An aspartate on a strand of the target, the CRISPR-associated endoribonuclease Cas2 from Bacillota, sits at the centre of this site, where side chains from every CDR of the starting nanobody meet it. The structures and outcomes here are all computed, with each effect judged from a predicted interface and nothing measured in a lab.

Target sequence: MHTLVIYDIPSTKIRGKIAEACMDYGLDRIQWSAFLGDINHNRREELEARLRKVLGRRAGTIQLFPVCEKDLSLRIIIEVRKEDEKKDDGDEPKKRQRRKRKQEAKG

Starting nanobody: QVQLVESGGALVQPGGSLRLSCAASGFTSRIRSMRWYRQAPGKEREWVAGMQVESGYISYEDSVKGRFTISRDDARNTVYLQMNSLKPEDTAVYYCNVFSRNWYWGQGTQVTVSS

Backbone model:
Amino acid sequence: MHTLVIYDIPSTKIRGKIAEACMDYGLDRIQWSAFLGDINHNRREELEARLRKVLGRRAGTIQLFPVCEKDLSLRIIIEVRKEDEKKDDGDEPKKRQRRKRKQEAKG
Amino acid sequence: QVQLVESGGALVQPGGSLRLSCAASGFTSRIRSMRWYRQAPGKEREWVAGMQVESGYISYEDSVKGRFTISRDDARNTVYLQMNSLKPEDTAVYYCNVFSRNWYWGQGTQVTVSS
């Protein structure tokens, strides 16, 4: 059974430790703050305990969802990669997008 | 067409060593992680070791730490599992698993540790 871990955590240091915990339990990063992978029930309980300890008393949210194989097989990916984005659309002058850079999340 | 070709499974005595290989081809999106799983008869499939390709982050399941080493040949998109100090408990079918946009599985290679 797969487990989806998603989180919204202000601290970059804590986000890094959450990502390491997920990878140490065999999950893969699928989004900036989302991990998904096949782990058994006992390993999922161990991961939950480790994530709880990593977060401690700090502000933030971590959610763990079980995902069955049938529902996983129905997953849809909609993606436009940065390098495939049109550069010449006529309304995008070359200027700095400071707010866009500040909104990028690192896991 | 994506293909994963595993090799290296064999019968070996306790304390012995084996090196598993998984050659990946046909990917149209970048490979993000390469991993090994194993499944013993009557047990659930379990993650053994993994490598995140971009960062180089490597991790192991506790029971294999210090005995198994995952490595990669970037030029050939091949991942290896060096298995040392093998025990009867390591007997399983070993599966290569590659994450790109989806997870892809090989058909497995049998490792048997028996005296």

Numbering runs sequentially along each chain, not by an antibody scheme. The aspartate is target D28, surrounded by binder S33, R35, Q52, F99 and W103. CDR2 also covers the target helix bearing E20, M23 and D24, while CDR3 reaches target I30, L36, R75 and E79. Every swap is in the binder and is made on the template, meaning the best design so far.

## Design 1: F99L

In CDR3, F99 lies against target D28 and I30. With leucine there, the design is expected to be a stronger binder, and it becomes the template. L99 touches only D28, while binder R32 now rests against target I30 and hydrogen-bonds to its backbone. Binder N102 loses its hydrogen bond to target R75. The smaller side chain may let CDR1 settle closer.

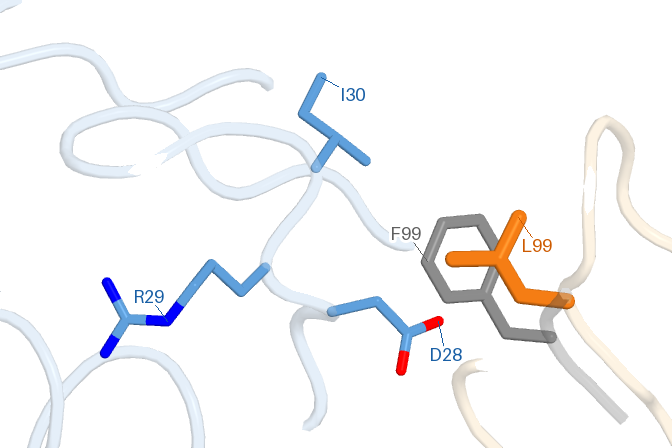
F99L is shown with the old side chain in gray, the new one in orange and target D28, R29 and I30 in blue. Here and below, any dashes link polar atoms that lie close in one sampled model; only those that persist from model to model count as bonds in the text.

## Design 2: N102R/W103Y

N102 in CDR3 only grazes target R75, whereas W103 hydrogen-bonds to target D28 and covers the hydrophobic I30, L36 and L72. Swapping both is predicted to be severely damaging. No reliable pose emerges, and this design alone cannot show which swap is responsible.

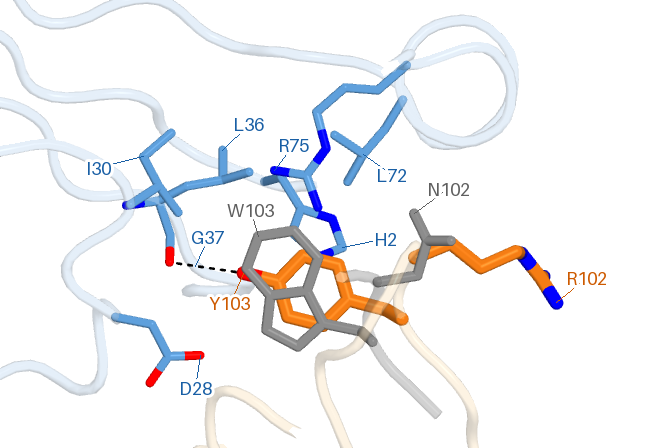
N102R/W103Y is shown with target residues including D28, I30, L36 and R75.

## Design 3: L99G/R101Q

L99 rests on target D28. R101, also in CDR3, makes a backbone hydrogen bond to target R75, leans on I77 and forms a salt bridge with E79. This design is expected to be a much weaker binder. Q101 keeps the R75 and I77 contacts but lacks the charge for the bridge, G99 makes no lasting contact, and binder R32 leaves I30. Lost packing, a looser loop and lost charge could each contribute.

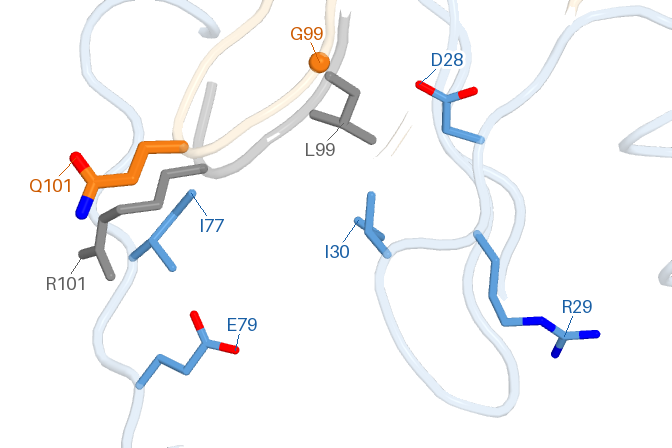
L99G/R101Q appears beside target D28, I30, I77 and E79.

## Design 4: S33K/W103S

S33 in CDR1 hydrogen-bonds to target D28, as does W103 from its hydrophobic patch. The pair of swaps is predicted to be highly damaging, and the nanobody cannot be placed with confidence. Lysine may be too long despite its complementary charge, and serine offers little of tryptophan's surface.

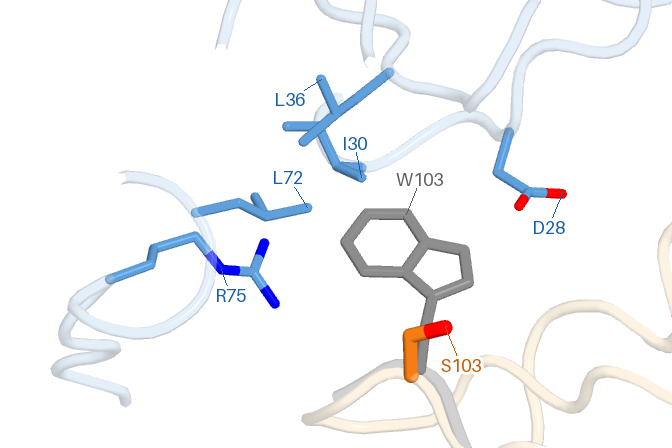
W103S is laid onto the template's pose near target D28, I30, L36 and L72.

## Design 5: W103Y

Here only W103 changes, the residue linking target D28 to I30, L36 and L72. A weaker binder is expected. Y103 still bonds to D28 and touches L36 and L72, adding contact with target H2 and a hydrogen bond to the L36 backbone. Binder R32 takes over the E79 salt bridge from R101. Neither Y103 nor R32 packs against I30, which may explain the cost.

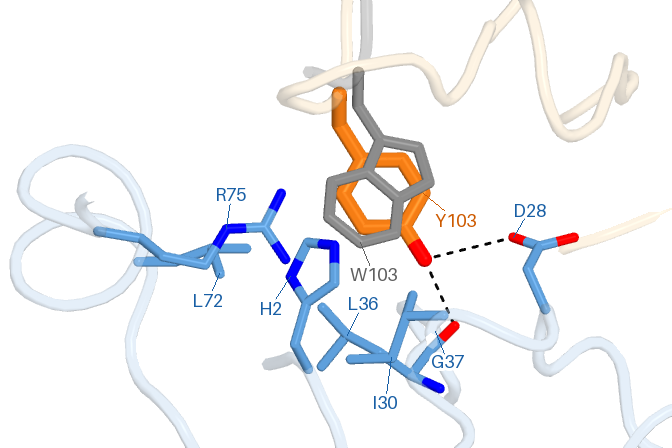
W103Y is shown among target H2, D28, I30, L36 and L72.

## Design 6: S33H/N102Y

Rings replace S33, a hydrogen-bond partner of target D28, and N102, at the edge of target R75. The prediction is a far weaker binder, with no dependable pose. Histidine might crowd D28, but its effect cannot be separated from the tyrosine's.

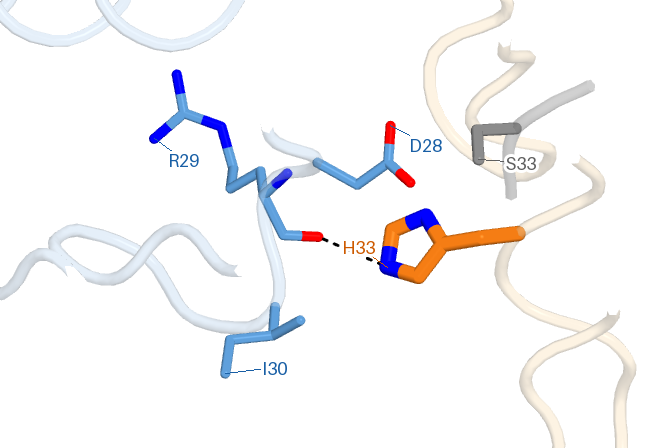
S33H appears with target D28, R29 and I30.

## Design 7: N102R

N102, which just brushes target R75, now changes alone. The swap is predicted to be severely damaging and leaves no trustworthy pose, so it could account for the similar result in design 2. The faint original contact does not explain this. Asparagine may support the shape of CDR3, or R75 may repel the incoming arginine.

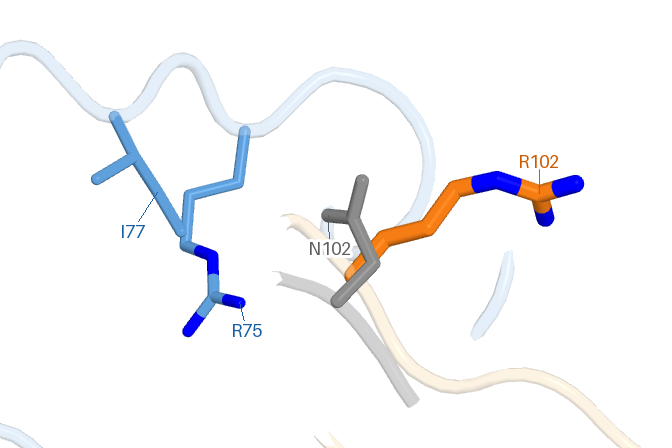
N102R is shown near target R75 and I77.

## Design 8: S33T

Threonine adds a methyl group to S33 while retaining a hydroxyl like the one bonded to target D28. The design is expected to be a much weaker binder. T33 keeps the bond and also presses against D28, while binder R32 loses its packing against target I30 and W103 gains contact with target R75. These modest shifts hardly explain so large a drop, though the space may be too tight for a branched side chain.

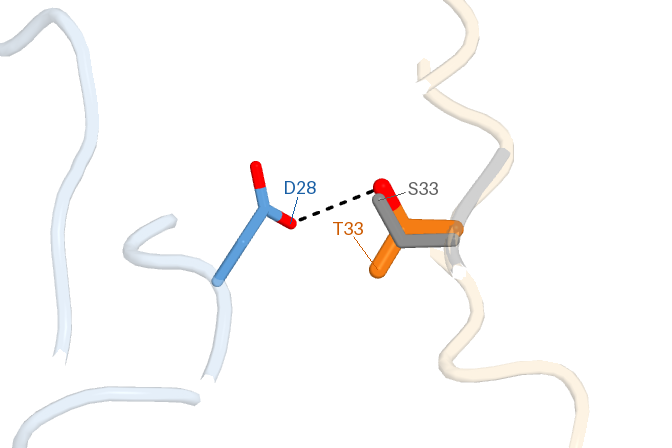
S33T is shown beside target D28.

## Design 9: Y57K/N102K

Y57 in CDR2 lies across target E20 and M23 and hydrogen-bonds to D24, while N102 skims target R75. Lysine at both positions is predicted to be very damaging, and no convincing pose is found. The acidic helix might seem to suit a lysine, but position 102 again receives a positive charge, which obscures the effect at 57.

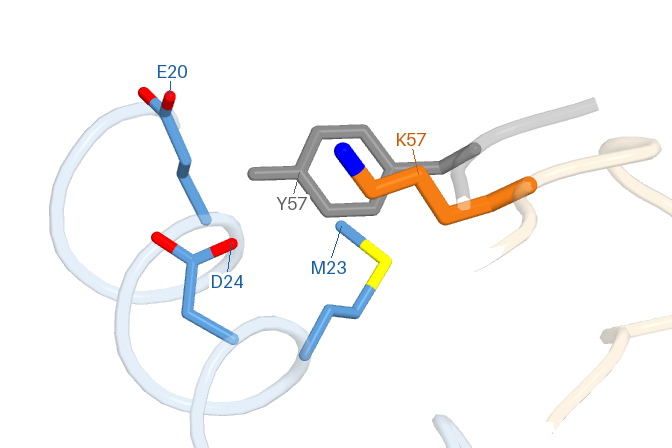
Y57K appears with target E20, M23 and D24.

## Design 10: R32I

In the template, R32 of CDR1 lies against target I30 and bonds to its backbone. Isoleucine is expected to give a weaker binder. I32 merely grazes target R29, and although binder Q52 gains packing against D28, the W103 bond to D28 and the R101 bridge to target E79 disappear. Arginine's reach and hydrogen bonding may help hold the neighbouring loop in position.

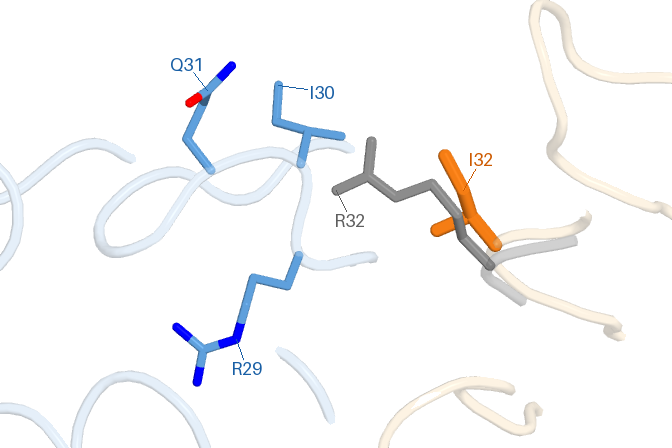
R32I is shown with target R29, I30 and Q31.

## Design 11: Y57R/N102P

These swaps replace Y57, on the target's E20, M23 and D24, and N102, in faint contact with target R75. Together they are predicted to be highly damaging. The pose is too uncertain to read contacts from. Proline could distort CDR3, and losing the aromatic ring could add to the harm.

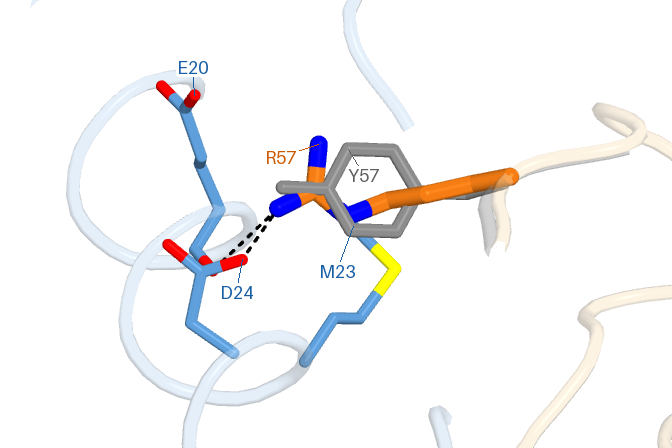
Y57R is drawn beside target E20, M23 and D24.

## Design 12: R35K/I58T

R35 in CDR1 lies against target D28, forms a salt bridge with it and hydrogen-bonds to the G26 backbone. I58 in CDR2 has no consistent target contact. This design is expected to be a much stronger binder and becomes the template, carrying F99L with it. K35 preserves the arginine's contacts, T58 stays off the target, and framework E61 gains a salt bridge with target R43. Lysine may fit more easily around D28, or threonine may adjust CDR2, but neither swap is tested alone.

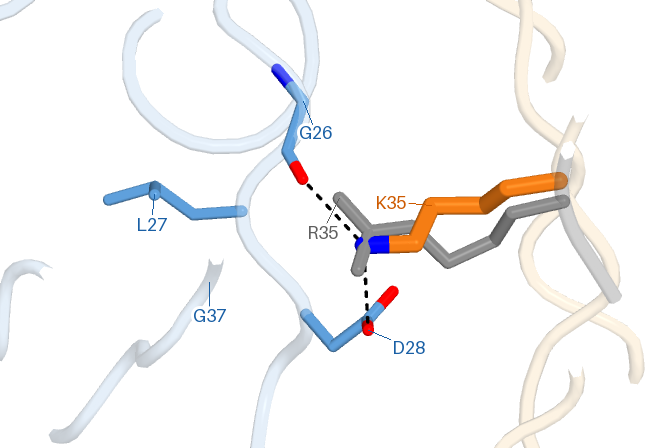
R35K is shown with target G26, L27, D28 and G37.

## Design 13: S33R/L99F

S33 hydrogen-bonds to target D28, and L99, here returned to phenylalanine, rests against the same residue. A far weaker binder is expected, and no reliable pose remains. Since the starting design docks with F99, arginine is the likelier cause, in keeping with the other enlargements of S33.

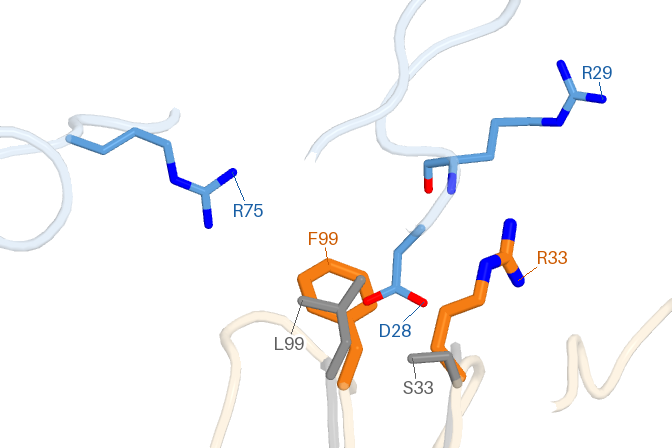
S33R/L99F is laid onto the template's pose near target D28, R29 and R75.

## Design 14: S29E

S29 in CDR1 makes no lasting contact with the target. Glutamate is predicted to be tolerated, with about the same result as the template, and is not carried forward. E29 only brushes target R81, and binder R101 loses its bridge to E79. The position seems too peripheral to matter much, though small effects could be cancelling.

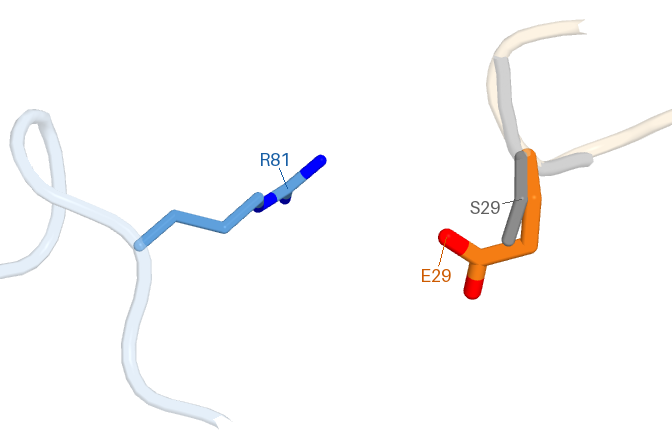
S29E appears near target R81.

## Design 15: Y57R/W103Y

Y57 contacts target E20, M23 and D24, and W103 bonds to target D28 while covering I30 and L36. The combination is predicted to be damaging. R57 retains only M23, and Y103 repeats its design 5 contacts, again missing I30. Among other shifts, binder R30 pairs with target E79 but approaches the like-charged R81, and binder R32 loses its bond to the target R29 backbone. W103Y carries a cost alone, so the share due to Y57R is unclear.

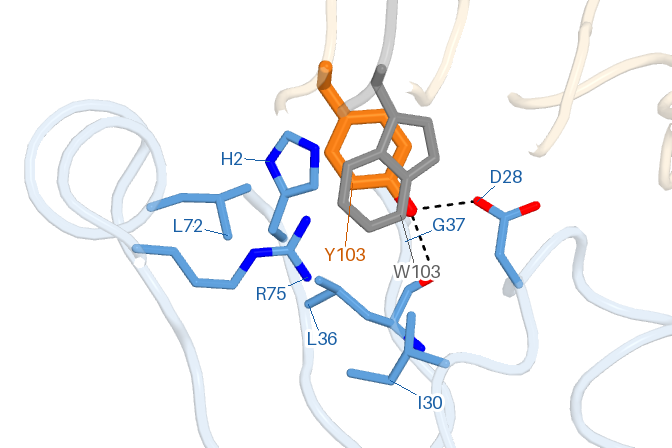
W103Y is drawn with target H2, D28, I30, L36 and L72.

## Design 16: Q52V

Q52 in CDR2 touches target M23 and hydrogen-bonds to D28. The valine design is expected to bind about as well as the template, which stays in place. V52 scarcely reaches M23, the bond to D28 is gone, and binder E61 loses its bridge to target R43. Neither polar contact appears essential.

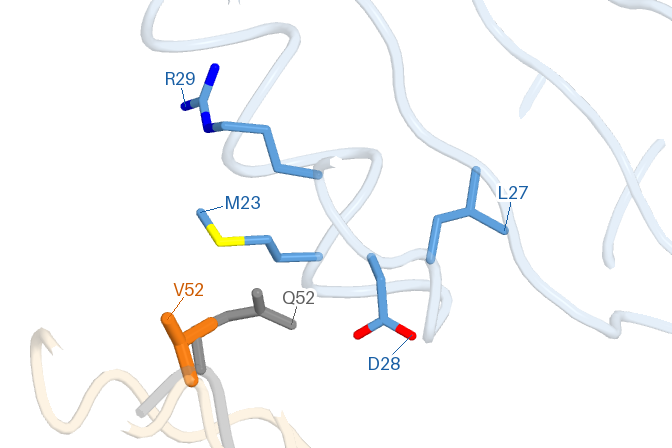
Q52V is shown with target M23, L27, D28 and R29.

## Design 17: S59M

S59 in CDR2 hydrogen-bonds to the backbone of target M23. With methionine, a weaker binder is expected. M59 lies against M23 without that bond, binder Y57 loses target E20, and framework E44 picks up target N40. The added nonpolar contact apparently does not repay the lost hydroxyl, and its bulk may displace Y57.

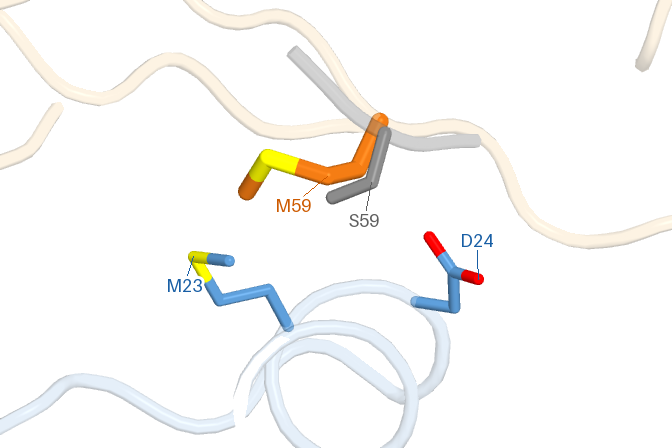
S59M appears beside target M23 and D24.

## Design 18: S59N/W103Q

Amide side chains replace S59, bonded to the target M23 backbone, and W103, which engages target D28, I30 and L36. The swaps are predicted to be severely damaging, and the binder has no well-defined placement. Glutamine can donate a hydrogen bond but probably cannot replace the broad indole ring, and S59N may also contribute.

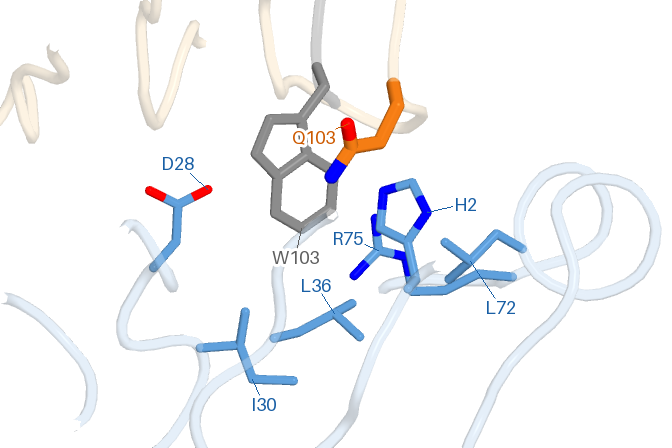
W103Q is shown among target H2, D28, I30, L36 and L72.

## What the predictions favor

The best overall is design 12, which carries R35K/I58T/F99L and is expected to be a much stronger binder than the start. Its predicted interface is moderately confident.

Final nanobody: QVQLVESGGALVQPGGSLRLSCAASGFTSRIRSMKWYRQAPGKEREWVAGMQVESGYTSYEDSVKGRFTISRDDARNTVYLQMNSLKPEDTAVYYCNVLSRNWYWGQGTQVTVSS

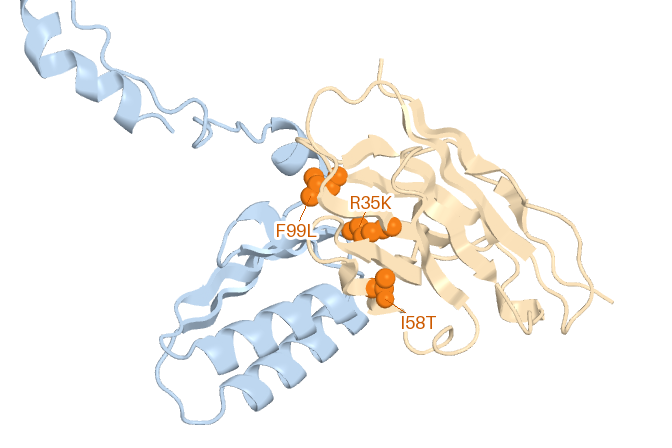
The final complex shows the target in pale blue and the binder in pale orange, with side chains that differ from the start as orange spheres.

The predictions favor a close fit around target D28: a small serine at binder position 33, a positive charge at 35, leucine at 99 and tryptophan at 103, which both bonds to D28 and covers I30 and L36. Lysine at 35 is favored together with threonine at 58, their separate contributions unknown.

Around that core, they favor R32 and S59 for hydrogen bonds to the target backbone, and keeping N102 despite its scant contact. Y57 on the target helix and R101 along the R75 to E79 strand are worth retaining, though neither is swapped alone. The framework also contributes untested contacts, with Y37 and R45 at target D38 and W47 over target D24 to G26. Binder positions 29 and 52 show room for variation.

The swaps to avoid are those that enlarge S33, shrink W103, put arginine at 102, or trade the hydrogen bonding of R32 or S59 for a nonpolar side chain. Although the site is rich in acidic residues, no design that adds positive charge is predicted to bind more strongly.